Side-chain swaps in a minibinder against a CGNR zinc finger protein

The chosen site on the CGNR zinc finger domain-containing protein from Sessilibacter corallicola posed a problem of mixed chemistry. Much of it was loop, where basic side chains lay beside hydrophobic ones and exposed backbone groups, so a binder had to accommodate charge, shape and hydrogen bonding together. All structures and binding effects described here were computed, not observed.

Target sequence: MENQEVNFLYLANNLAVDFINTSIVDRGNEIELLEDVDDLIRWGRSAGLSVRIDVDGPCRLGSVKELRDAIRSLFSAKLDDEPAPTDALGILNQWLPKGIVEKRLEEIEGQFVMSPLYHELSVDMLLGHVATEAALLLSSSQLAKLKRCANPKCVLMFLDVSRSGKRRWCSMDLCGNRSKAATYYMNTKN

Starting binder, a helical design of 63 residues: MTIEDARADHALQEIFYDAEDGDITPEQALQRMAAVVEEYGDNPMAVLYGERAMAMVRKELMN

Structure prediction before any mutation:
Amino acid sequence: MENQEVNFLYLANNLAVDFINTSIVDRGNEIELLEDVDDLIRWGRSAGLSVRIDVDGPCRLGSVKELRDAIRSLFSAKLDDEPAPTDALGILNQWLPKGIVEKRLEEIEGQFVMSPLYHELSVDMLLGHVATEAALLLSSSQLAKLKRCANPKCVLMFLDVSRSGKRRWCSMDLCGNRSKAATYYMNTKN
Amino acid sequence: MTIEDARADHALQEIFYDAEDGDITPEQALQRMAAVVEEYGDNPMAVLYGERAMAMVRKELMN
């Protein structure tokens, strides 16, 4: 019955960067990997998060894409040495409260334990979590490891946590080959 | 591409850069890439990525 799923690209070593990589460009065409809210839930689950089905959630796909665009523009501003867009900061900051983990104190087997109030994320809490991961990266020294894929036809970003610091491609299999220099120069009808 | 697929791809990528920079020989890169494939032998995508990575070493670094 269902014999095809959208294949997400978990190439970035950072949840917020993986999130912006759900909108890609292939051969000049924008490709949207999140066609509905169920795709977002599957994305979160495949990223290793416990996300509940949101049958009553107010979250709309337009809000998901708005946050994604805001996060992308903040990362782009860093990579381009430009000031953070004020509207993107505003959008990110509107979501941060949804990333707050409410807690309670429990006694389990004679020990006090601080536990999350909820063990599964709603869709809104997932977006809040992603916004929080973006804000944490943007405010940390790890931001210096953020890179664009060196293939000029690729828009993916990633966090280079490699031993060597030499990572150039989002994926060797998808984008890595010697033709990256030729592709760059061939773009101009030379 | 799953997280585990990406880990294999990134390990192969690191080996390729080391060979490209001359830190290891292309022959050493092929040996190390084969070891990555062996490590992920249950993952068919890792096997495929390894075969393509080794072919890339042969084509681009071993003329």

Each variant was made from the current lead, initially this design, and compared with it. Swapped residues always belonged to the binder.

Asp5 to Glu with Leu61 to Phe was evaluated for its effect on binding, and the prediction was neutral. Neither position, in the first and third helices respectively, touched the target steadily before or after. The lead was unchanged.

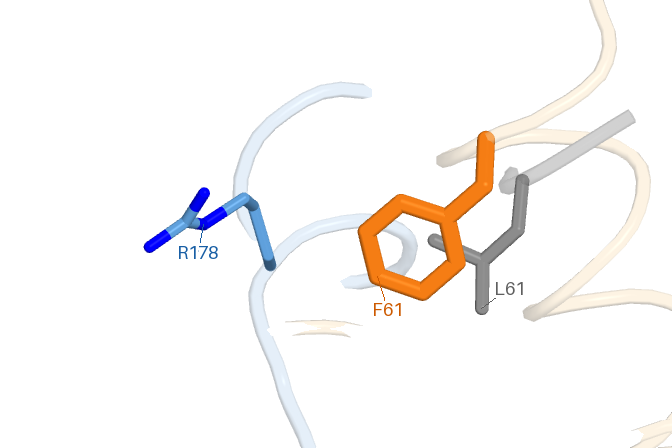
Leu61 to Phe is shown near target Arg178, with the old side chain gray, the new one orange and the target blue. Dashes in these pictures mark polar contacts in a single prediction; the text goes by what most predictions agree on, which may be fewer bonds.

In comparison to the current lead, the binder carrying Thr2 to Tyr and Gln13 to Trp showed a large predicted loss of affinity. No reliable pose emerged. Thr2 had only grazed target Tyr10, whereas Gln13, in the first helix, had hydrogen-bonded to the backbone of target Trp169 and packed against Trp169 and Met172. An indole may have fitted that space poorly, although the swaps were not separated.

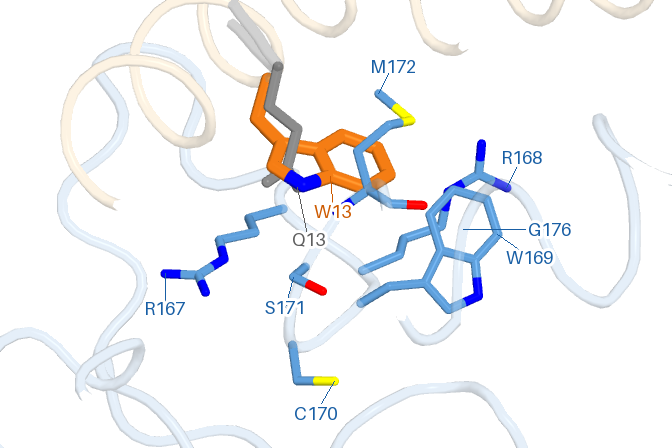
Gln13 to Trp is shown with target Arg168, Trp169 and Met172.

For the Ala53 to Phe variant, binding was expected to be far weaker than the lead's. The methyl group of Ala53, in the third helix, had rested on target Met172. The variant could not be placed confidently, which suggested too little room for a ring.

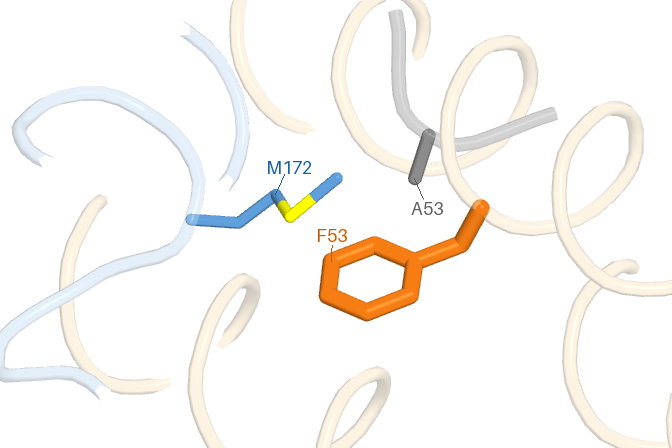
Ala53 to Phe is shown with target Met172.

Ile3 to Pro with Tyr17 to Glu likely made the binder neither tighter nor looser, and the lead stood. Pro3 kept the contact with target Tyr10 but lost Ala47. Tyr17, in the first helix, had lain along target Lys166 through Trp169 and hydrogen-bonded to the backbone there, while Glu17 formed only a salt bridge with Arg168. Binder Gln13 and Glu14 gained bonds to the backbone of target Arg168 and Arg163, respectively, but Glu14 lost target Ser164 and binder Phe16 lost target Trp169. These changes may have balanced.

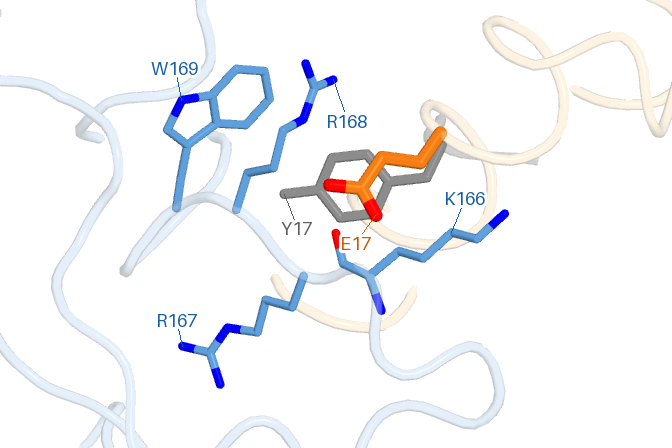
Tyr17 to Glu is shown with target Lys166, Arg167, Arg168 and Trp169.

The combination of Met1 to Lys, Glu14 to Lys, Tyr17 to Phe and Asp18 to Trp was predicted to be strongly affinity-reducing. It gave no dependable pose. Met1 had packed on target Leu11 and Leu174, Glu14 had paired with target Arg163, and Asp18 with both Arg163 and Lys166. Removing two acids and putting a lysine beside this basic loop plausibly hurt, though no swap could be singled out.

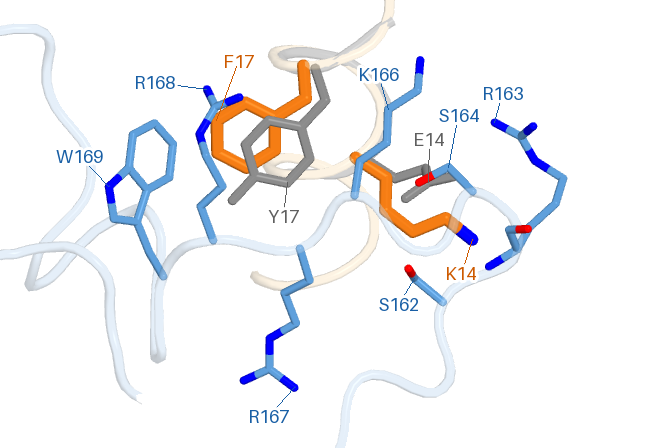
Tyr17 to Phe and Glu14 to Lys are laid onto the earlier pose beside target Arg163, Lys166 and Trp169.

Met1 to Phe, His10 to Trp, Glu20 to Trp and Ala53 to Phe yielded a binder predicted to grip the target far less firmly. Its placement was uncertain. His10 had hydrogen-bonded to target Arg167 and the Cys170 backbone, and Glu20 had formed a salt bridge with target Arg168. Since Phe53 alone had been heavily penalized, the result said little about the other rings.

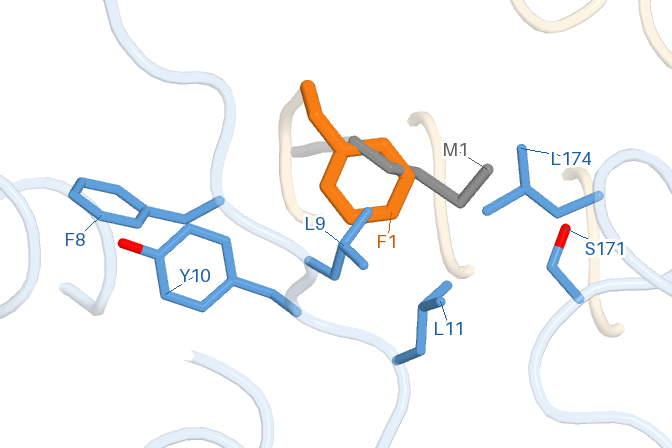
Met1 to Phe is laid onto the earlier pose beside target Phe8, Tyr10, Leu11 and Leu174.

Leu61 to Glu was assessed alone, and the computed effect on binding was unfavorable. Neither side chain made a steady target contact, although binder Met56 lost its packing on target Gly176. The contacts did not clearly explain the result.

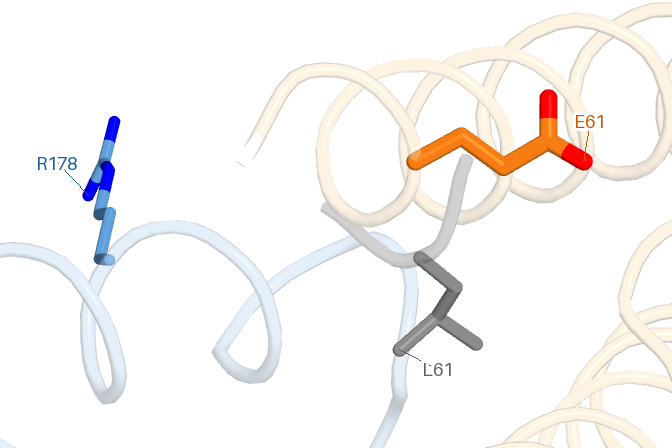
Leu61 to Glu is shown near target Arg178.

Relative to the lead, the binder carrying Glu14 to Ala and Met33 to Gln showed a steep drop in predicted affinity. No convincing complex formed in the model. Alanine could reproduce neither the Glu14 salt bridge to target Arg163 nor its side-chain bonding to Ser164. Met33, in the second helix, had only brushed target Met172, but a polar replacement might also have disturbed the binder's fold.

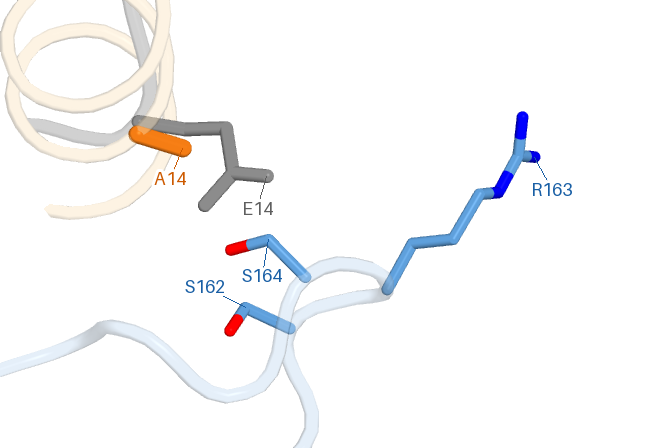
Glu14 to Ala is shown with target Ser162, Arg163 and Ser164.

With Ala6 to Lys, Asp9 to Lys, Asp23 to Glu and Met56 to Ile, binding was expected to be much weaker. The pose was unresolved. Ala6 had packed on target Leu11, Asp23 had paired with Lys166, and Met56 had covered Trp169, Met172 and Gly176. Asp9 had accepted hydrogen bonds from target Ser171 and the backbone of Met172 and Asp173. Lysine could not fill that role, making it one likely cause among several.

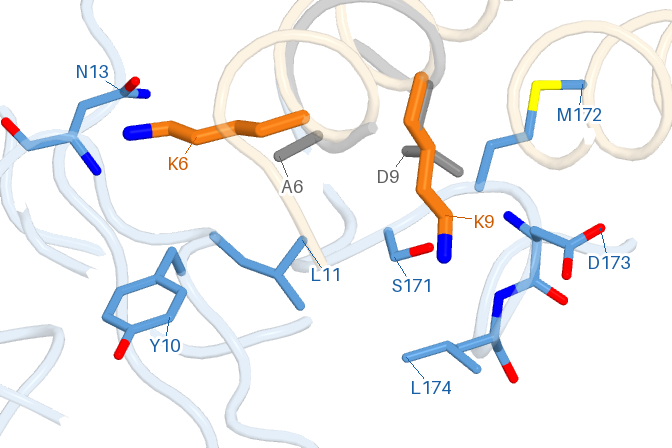
Asp9 to Lys and Ala6 to Lys are laid onto the earlier pose beside target Leu11, Ser171, Met172 and Asp173.

Ala6 to Glu with Glu20 to Ile likely made a far looser binder. It had no trustworthy pose. One swap put a larger, charged group where a methyl had met target Leu11, and the other removed the acid paired with target Arg168. Crowding at position 6 would also have fitted the lysine result, but remained an inference.

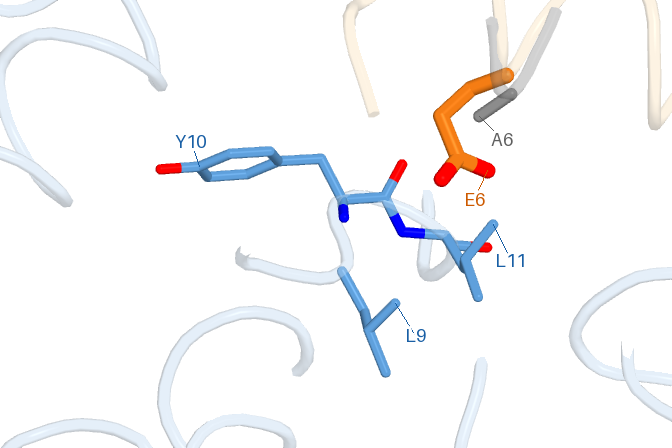
Ala6 to Glu is laid onto the earlier pose beside target Leu9, Tyr10 and Leu11.

Ile3 to His with Tyr17 to Trp was predicted to be affinity-enhancing, and this variant became the current lead. His3 preserved the packing on target Tyr10 and Ala47. Trp17 lay against target Lys166, Arg168 and Trp169, without the tyrosine's backbone bonds or Arg167 contact. Binder Met1 gained target Leu9, while binder His10 and Gln13 gained bonds to the backbone of target Leu11 and Arg168, respectively. Binder Glu14 lost target Ser164, and Glu20 lost its salt bridge. Better seating of the first helix may have outweighed those losses, though neither swap could be credited alone.

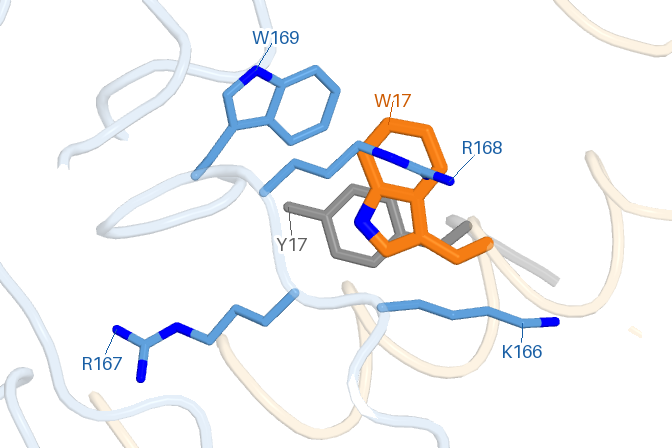
Tyr17 to Trp is shown with target Lys166, Arg167, Arg168 and Trp169.

His10 to Arg with Phe16 to Met yielded a binder modelled as holding the target much less firmly than the new lead. It could not be positioned with confidence. His10 had bridged target Leu11, Arg167 and Cys170, where a long cation risked repulsion from Arg167. The other swap removed a ring that had packed on target Trp169 and Met172, so either could have been responsible.

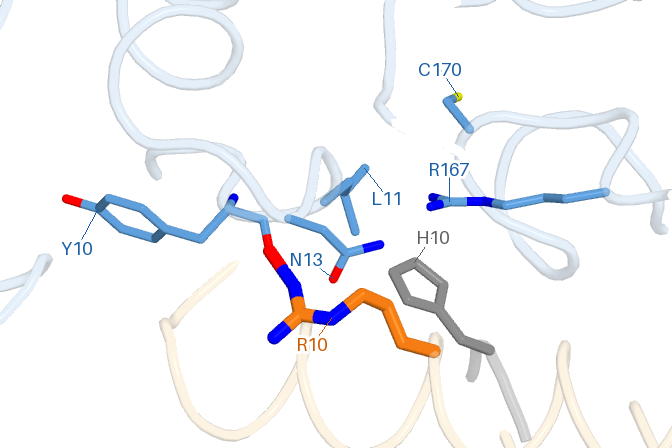
His10 to Arg is shown with target Leu11, Asn13, Arg167 and Cys170.

His10 to Gln was evaluated next, and the predicted effect on binding was favorable. Gln10 kept the bond to the target Leu11 backbone and the packing on Arg167. It gave up the Leu11 packing and the bonds to Arg167 and Cys170, but gained a bond to target Asn13. Binder Glu14 also recovered the target Ser164 backbone. A flexible, neutral amide, able to donate and accept hydrogen bonds, apparently suited this polar spot. The variant became the lead.

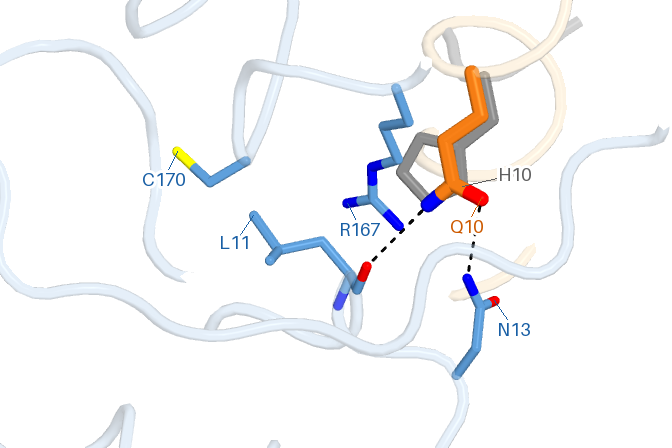
His10 to Gln is shown with target Leu11, Asn13, Arg167 and Cys170.

Compared with that lead, the binder carrying Gln10 to Asp, Gln13 to Asp, Trp17 to Phe and Met56 to Ala showed a large loss of computed affinity. No pose was well supported. The aspartates were shorter than the glutamines and could not donate hydrogen bonds to target backbone carbonyls. Phe17 offered less surface, and Ala56 probably could not span target Met172, Gly176 and Asn177 as methionine had. Their separate effects were unknown.

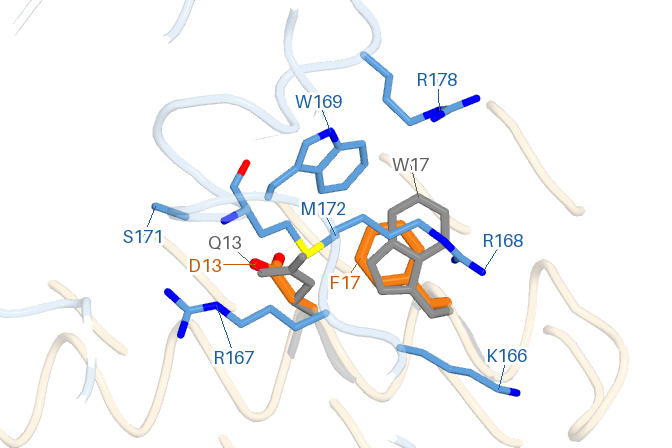
Gln13 to Asp and Trp17 to Phe are laid onto the earlier pose beside target Lys166, Arg168, Trp169 and Met172.

For the variant with Thr2 to Val and Arg52 to Gln, binding was expected to be far weaker. Arg52, in the third helix, had formed a salt bridge with target Asp173, which neutral Gln52 only grazed. Val2 brushed target Ser46 instead of Tyr10, and binder Met1 lost its backbone bonds to target Phe8 and Tyr10 and its packing on Leu11. Two separate anchors were thus disrupted, and either could have mattered.

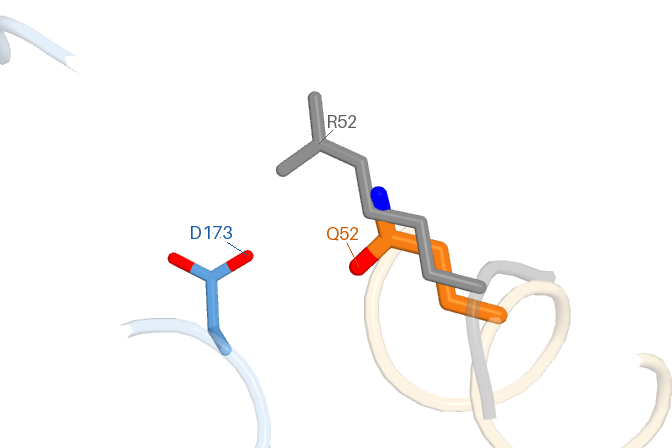
Arg52 to Gln is shown with target Asp173.

Trp17 to Leu, Glu20 to Gln, Met56 to Phe and Leu61 to Phe together likely made a tighter binder, which became the lead. Leu17 retained target Lys166 and Trp169 but not Arg168, and Phe56 retained Met172 and Asn177 but not Gly176. Gln20 lightly touched target Arg168 and Ala182, while Phe61 made no steady contact. Binder Glu14 lost the target Arg163 backbone, and binder Ala53 lost target Met172. These mostly reduced contacts did not explain the gain, and no swap was isolated.

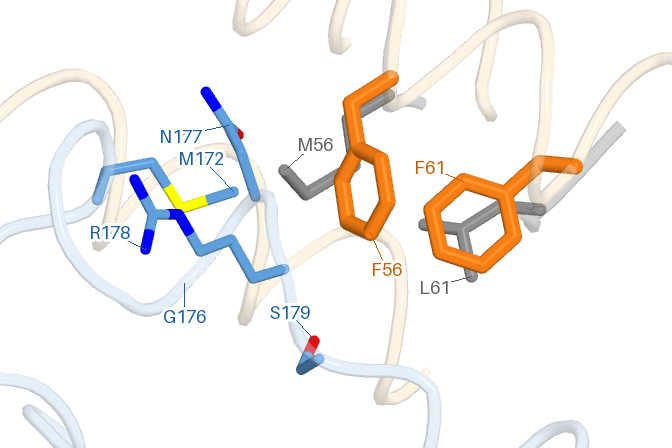
Met56 to Phe and Leu61 to Phe are shown with target Met172, Gly176, Asn177 and Arg178.

This variant was the best overall, with a confidently modelled interface and far better predicted binding than the start. It carried His3, Gln10, Leu17, Gln20, Phe56 and Phe61.

Final sequence: MTHEDARADQALQEIFLDAQDGDITPEQALQRMAAVVEEYGDNPMAVLYGERAMAFVRKEFMN

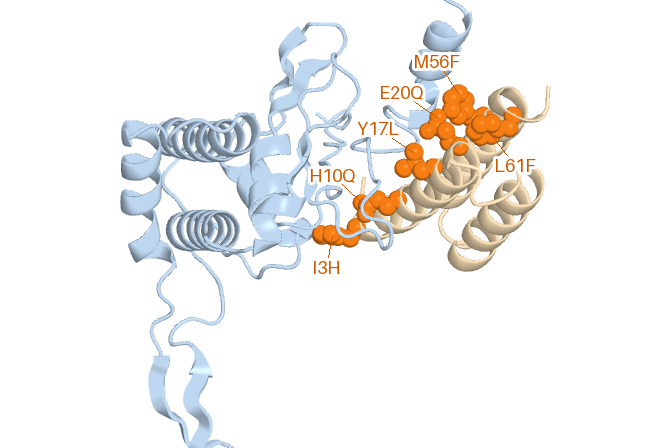
The final complex is shown with the target pale blue, the binder pale orange and side chains differing from the start as orange spheres.

The predictions favored a binder whose first helix met the target loops with polar side chains: Asp9 at target Ser171 and the adjoining backbone, Gln10 at Leu11 and Asn13, and Gln13 along the Arg168 and Trp169 backbone. Binder acids at 14, 18, 21 and 23 complemented target Arg163 and Lys166, and binder Arg52 complemented target Asp173. Binder Met1 anchored the terminus at target Phe8 through Leu11, while hydrophobic side chains at 16, 17 and 56 covered target Trp169 and Met172. Positions 3 and 17 accepted varied chemistry, and the salt bridge from position 20 appeared dispensable.

Small residues were favored at binder positions 6 and 53. The clearest swaps to avoid, each tried alone, were Ala53 to Phe and Leu61 to Glu. On the weaker evidence of combined swaps, the predictions also argued against cations at 9, 10 or 14, resizing Gln13, and removing the charge of Glu14 or Arg52.